# Redesigning a Minibinder Interface, One Residue at a Time

## The starting design and how it sits

The target is a DUF6924 domain-containing protein from the fungus *Aureobasidium pullulans*; the sequence shown may be one domain of it. The binder is a 68-residue minibinder.

Target: MASTSTKQLEDTLPLQDPRHGQFADTLGKQWPIYTLVAFDDQELQQLESDINKAEDSTGQSVLITTPNLSNRTLRDIYEHHIQHREKDDKIHPTLFIVADQKDYQTRGVLVIDLQVMTDTSQDVIGVLRCGSDDADLYCANLEIGNVDFIDYKEEEQRLWGGDNPYQTQRYFSKDPSLPAASDD

Starting binder: MSLSKKERQKAFLKELDEILKSLPEGKSITKKELRELAKKYGVDIKGKEMVIQIRALLIKYGKGVVKQ

Every structure and outcome here is computed, not measured: the binding changes reflect how a structure prediction model rates each variant's interface.

The binder meets the target mainly through its second and third helices and the loops beside them. On helix 2, K31 and R35 form salt bridges with the target's D148. In the loop before helix 3, I45 and K46 make backbone hydrogen bonds to the target's N146 and N141. Helix 3 supplies a largely apolar face: V51 rests against L137 and A140 of the target, while I54 and L58 cover its I144. Two basic residues flank that face. K48 reaches the backbone of the target's E55 and S57, and R55 pairs with its E143. Near the C-terminus, V65 also touches I144.

Each mutant below is compared with the current lead, which at the outset is the starting design.

## K48E

The substitution is K48E, near the start of helix 3. K48 hydrogen-bonds through its side chain to the backbone of the target's E55 and S57, and lies against D56 and S57.

With K48E, the binder is expected to bind much less tightly, so the current lead stays as it was. The model finds no placement it trusts for this mutant, so new contacts cannot be read. A likely reason is charge: E48 would bring a negative side chain to a stretch of target that already holds E55 and D56.

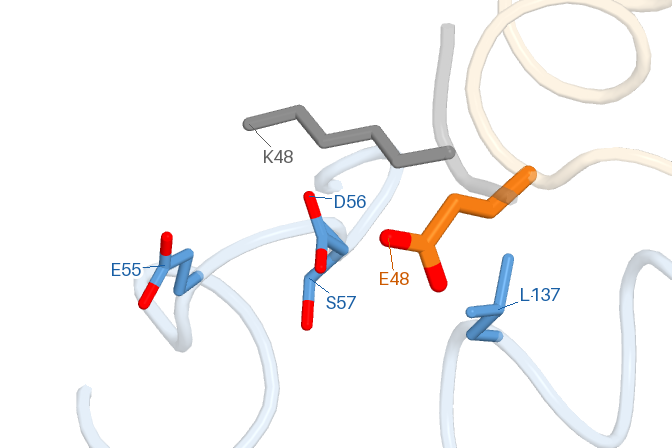
K48E on the binder, with the old side chain in gray, the new one in orange and the target's E55, D56, S57 and L137 in blue. The close-ups each come from a single predicted structure, whose polar contacts are dashed; the description keeps to bonds found in a majority of the models.

## L58V

The substitution is L58V, in helix 3, where L58 packs against the target's I144.

As a result of L58V, predicted affinity toward the target is lost, and the current lead is kept. The whole binder shifts. V58 now meets the target's L27 instead of I144, and R55 also leaves I144. K31 gives up its salt bridge with D148 for hydrogen bonds to D25 and the backbone of L142. The loss of that salt bridge probably accounts for part of the cost.

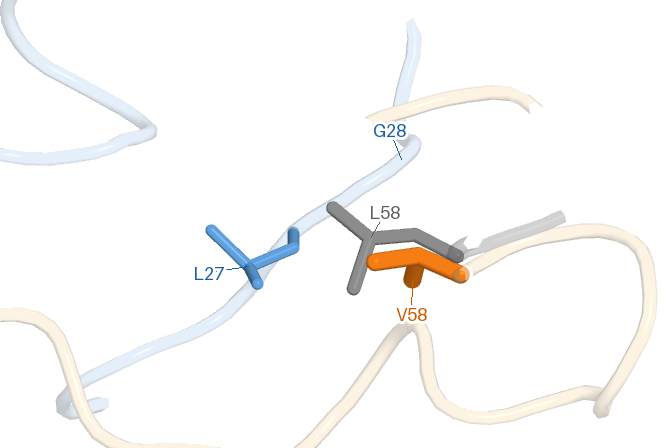
L58V, with the old binder laid onto the new pose and the target's L27 and G28 drawn.

## I45H

The substitution is I45H, in the loop before helix 3. I45 hydrogen-bonds through its backbone to the target's N146, and its side chain rests on the same residue.

Consider I45H, which is predicted to improve binding; this mutant becomes the current lead. H45 keeps the backbone hydrogen bond but no longer packs on N146. The gain therefore does not come from added contact. It may be that a polar side chain is simply better suited than an apolar one beside the polar N146.

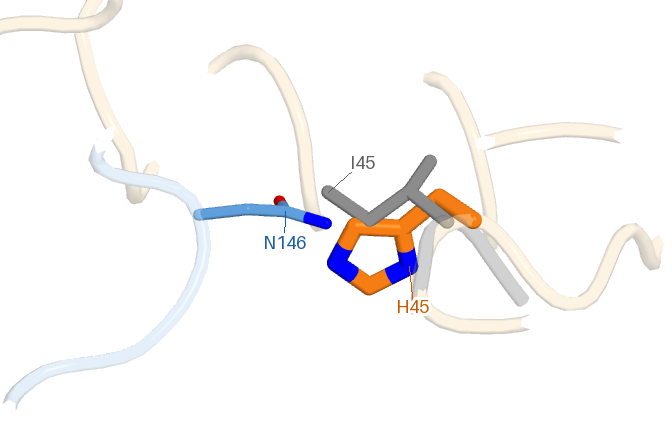
I45H, beside the target's N146.

## L58I

The substitution is L58I, made on the lead that carries H45. L58 still packs against the target's I144.

L58I in the binder is expected to lower affinity for the target sharply, and the current lead stands. As with V58, the pose shifts, the new side chain meets L27 rather than I144, and K31 loses its salt bridge with D148. L34 picks up I144, apparently without making good the loss. Isoleucine is as large as leucine, so size alone cannot be the explanation; the lost salt bridge is again a plausible contributor.

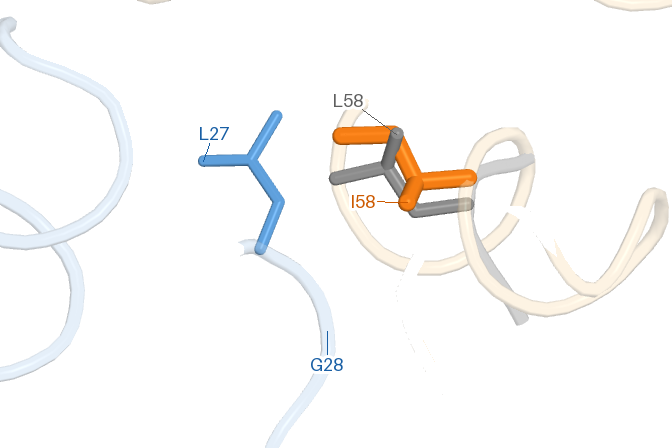
L58I, with the old binder laid onto the new pose and the target's L27 and G28 drawn.

## V51N

The substitution is V51N, in helix 3. V51 packs on the target's L137 and A140.

For the V51N mutant, we'd expect binding to be weaker than the current lead's, so the lead does not change. N51 gains hydrogen bonds to N141 and to the backbone of A140, but it loses L137. Nearby, R55 no longer touches W31 and I59 no longer touches G28. The likely reason is polarity: the new hydrogen bonds do not seem to repay the apolar contact given up.

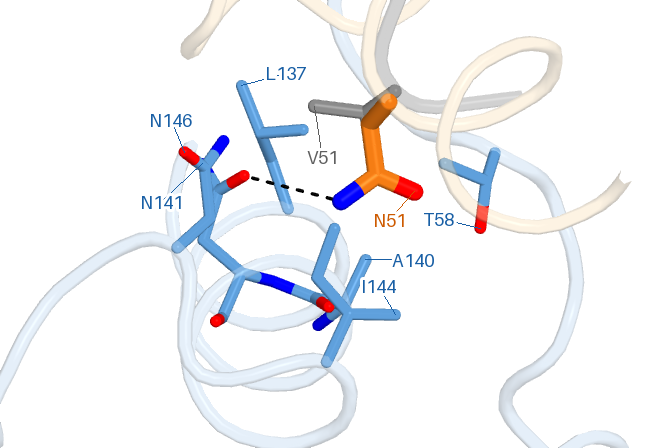
V51N, with the target's T58, L137, A140, N141, I144 and N146 drawn.

## H45V

The substitution is H45V, returning to the loop position where H45 makes a backbone hydrogen bond to the target's N146.

With H45V, the binder is expected to bind less tightly, and H45 is retained. V45 keeps the backbone hydrogen bond and packs on N146, while R35 gains a hydrogen bond to that residue's backbone. More contact thus accompanies a poorer prediction, which fits the idea that an apolar side chain is poorly matched to this polar spot.

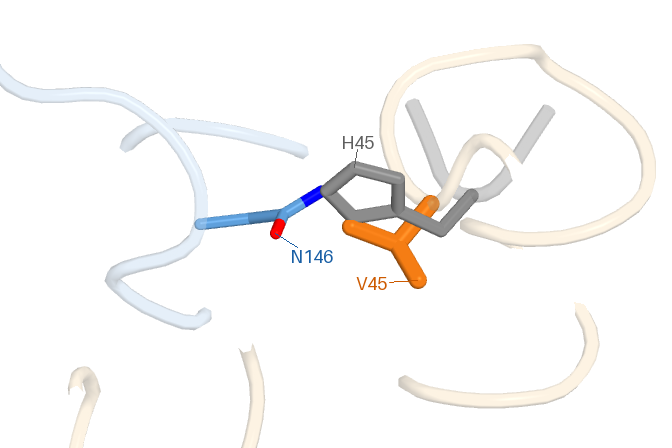
H45V, beside the target's N146.

## V66I

The substitution is V66I, in the C-terminal loop. V66 makes no steady contact with the target.

As a result of V66I, predicted affinity toward the target is gained, and by a large margin; the mutant becomes the current lead, now carrying both H45 and I66. I66 packs on the target's I144, G145 and N146 and forms a backbone-to-backbone hydrogen bond with I144. Its neighbor V65 turns to D25 and L27. R55 loses W31 and I59 loses G28, evidently a tolerable price. The larger apolar side chain probably helps by covering more of I144.

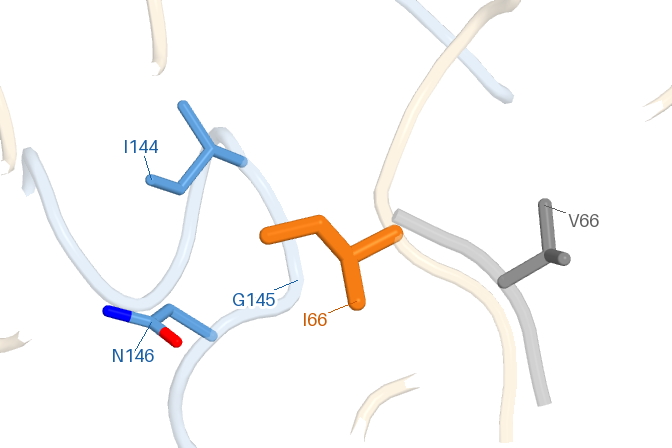
V66I, with the target's I144, G145 and N146 drawn.

## V51L

The substitution is V51L. V51 again packs on the target's L137 and A140.

Consider V51L, which is predicted to worsen binding greatly; the current lead is unchanged. L51 reaches A140, N141 and I144 but leaves L137, as N51 did. I52 also loses T58, and I54 loses I144. Since leucine is just as apolar as valine, the likely trouble is its extra size, which may crowd out neighboring contacts.

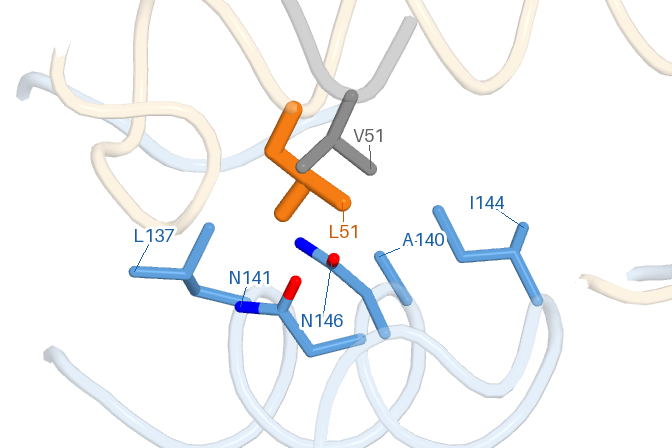
V51L, with the target's L137, A140, N141, I144 and N146 drawn.

## K31D

The substitution is K31D, in helix 2, where K31 forms a salt bridge with the target's D148.

K31D in the binder is expected to lower affinity for the target by a wide margin, and K31 stays. D31 touches G145 but now sits near D148 with the same negative charge. V65 also loses its contacts with D25 and L27. Replacing attraction with repulsion is the probable cause.

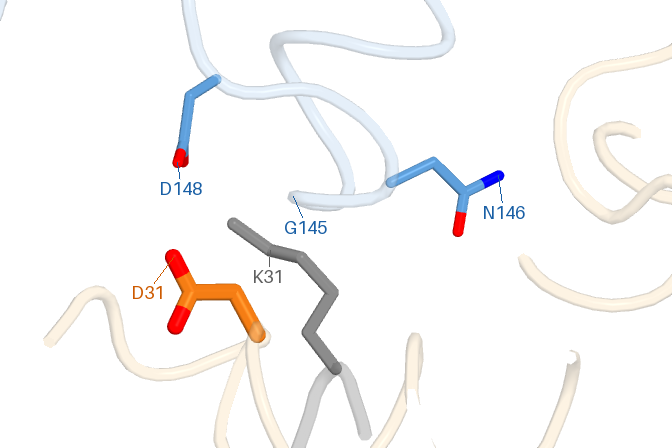
K31D, with the target's G145, N146 and D148 drawn.

## K31R

The substitution is K31R, at the same helix 2 position and with the same salt bridge to the target's D148 at stake.

For the K31R mutant, we'd expect binding to be weaker than the current lead's, so K31 is kept again. R31 preserves the salt bridge and adds packing on N146. R55 regains W31 and I59 regains G28, yet V65 loses D25 and L27. Positive charge alone is evidently not enough here; the bulkier arginine may disturb the arrangement around it.

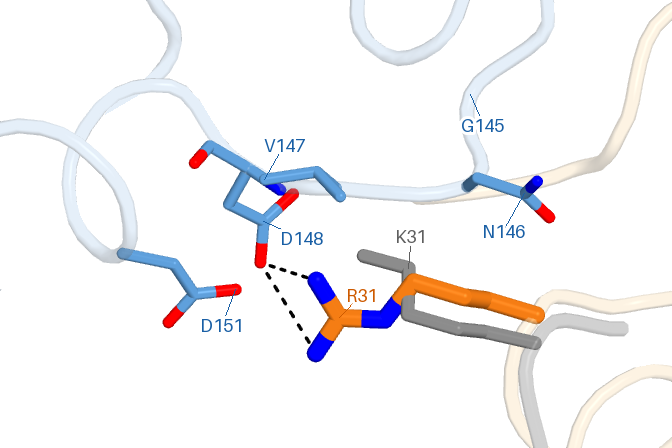
K31R, with the target's G145, N146, V147, D148 and D151 drawn.

## K46Q

The substitution is K46Q, in the loop before helix 3. K46 hydrogen-bonds through its backbone to the target's N141 and packs on V147.

With K46Q, the binder is expected to bind about as tightly, and the current lead is retained. Q46 keeps both contacts and adds packing on N141. The lysine's charge has no partner among the contacts seen, which may be why losing it costs little.

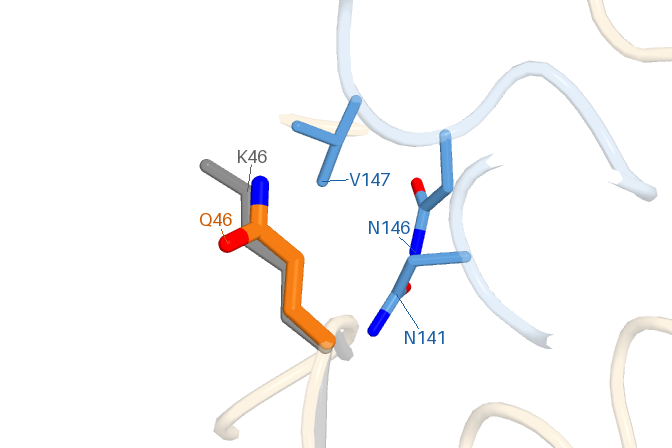
K46Q, with the target's N141, N146 and V147 drawn.

## L57I

The substitution is L57I, in helix 3. L57 makes no steady contact with the target.

As a result of L57I, predicted affinity toward the target is lost, and heavily; the current lead stands. I57 makes no steady contact either. Elsewhere, I59 gains G28 while V65 loses D25 and L27. Nothing at position 57 itself explains the size of the drop.

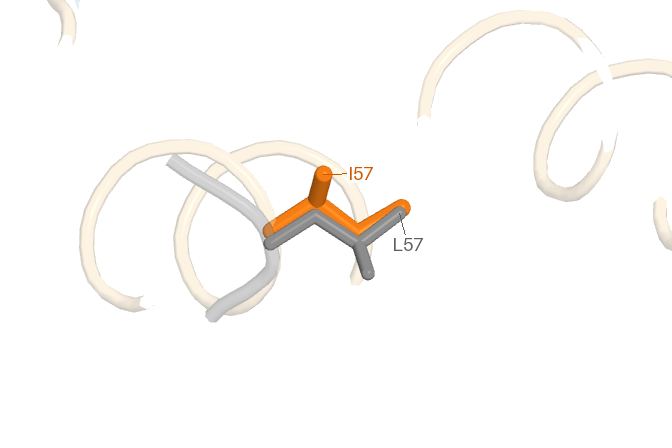
L57I, with no target residue close enough to be drawn.

## G64E

The substitution is G64E, in the C-terminal loop, where G64 makes only marginal contact with the target's D25 and L27.

Consider G64E, which is predicted to worsen binding greatly; G64 stays in the lead. E64 lies against D25, and V65 gives up D25 and L27 for G145. Like charges on E64 and D25 probably repel each other.

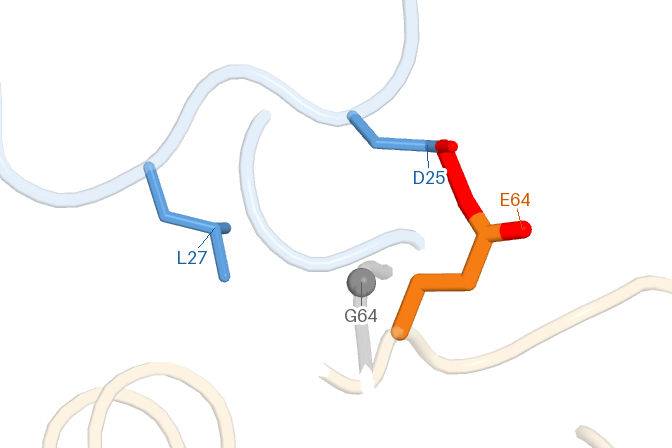
G64E, with the target's D25 and L27 drawn.

## H45I

The substitution is H45I, which restores the starting residue at position 45, now alongside I66. H45 makes its backbone hydrogen bond to the target's N146.

H45I in the binder is expected to lower affinity for the target substantially, so H45 remains. I45 keeps the backbone hydrogen bond and packs on N146, but V65 loses its hydrogen bond to D25 and Q68 loses its own to D148. As with V45, an apolar side chain appears ill suited to this spot.

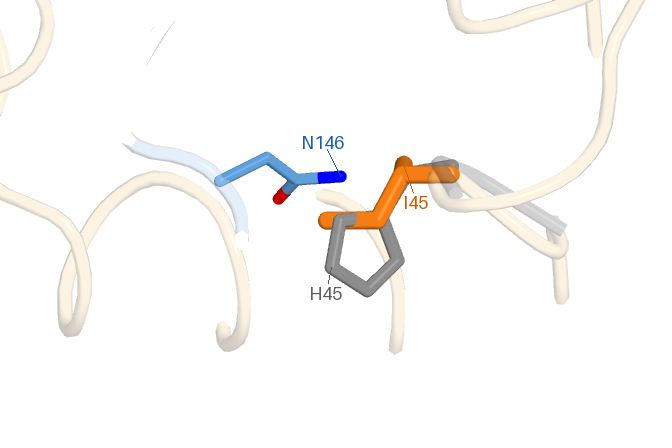
H45I, beside the target's N146.

## H45Q

The substitution is H45Q, at the same loop position and with the same backbone hydrogen bond to the target's N146.

For the H45Q mutant, we'd expect binding to be on par with the current lead's, and H45 is kept. Q45 makes the same backbone hydrogen bond and no other steady contact. Because glutamine is polar but not aromatic, polarity is more likely than the histidine ring to be what matters.

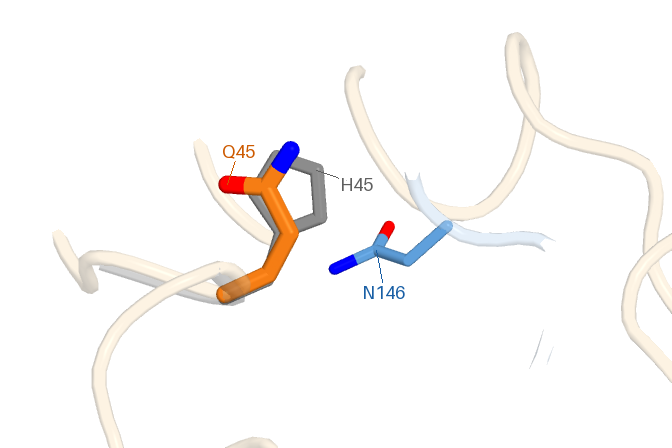
H45Q, beside the target's N146.

## The final design

The best design overall is the starting binder with I45H/V66I. Its predicted binding is far stronger than the starting design's, and the model is confident in its interface.

Final binder: MSLSKKERQKAFLKELDEILKSLPEGKSITKKELRELAKKYGVDHKGKEMVIQIRALLIKYGKGVIKQ

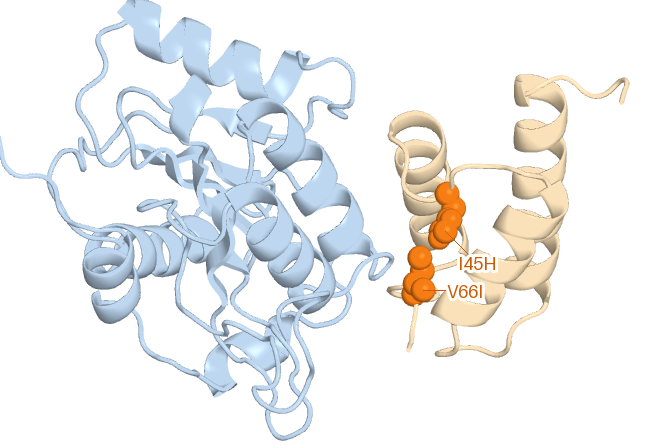
The whole final complex, with the target in pale blue, the binder in pale orange and the side chains at positions 45 and 66 as orange spheres.

## What this target wants from a binder

The predictions favor an apolar helix 3 face flanked by positive charge. At position 51, valine suits the target's L137 and A140; both polar asparagine and larger leucine lose L137 and fare worse. At position 58, leucine is preferred over valine and isoleucine, each of which shifts the pose. Position 57 also favors leucine over isoleucine, though the contacts do not say why.

Around the target's acidic residues, the binder should avoid adding negative charge. Lysine is favored at 48, near E55 and D56, and at 31, opposite D148, where even arginine is predicted to be weaker. Glycine at 64 is preferred to glutamate beside D25.

In the loop at 45, a polar side chain is favored: histidine and glutamine do about equally well, while isoleucine and valine do worse despite touching N146 more. Position 46 is more forgiving, accepting lysine or glutamine. At 66, isoleucine is favored over valine, placing apolar bulk on I144.

One broader lesson follows. A new contact is not a gain in itself; what matters is whether its chemistry suits the spot and whether the rest of the interface stays in place.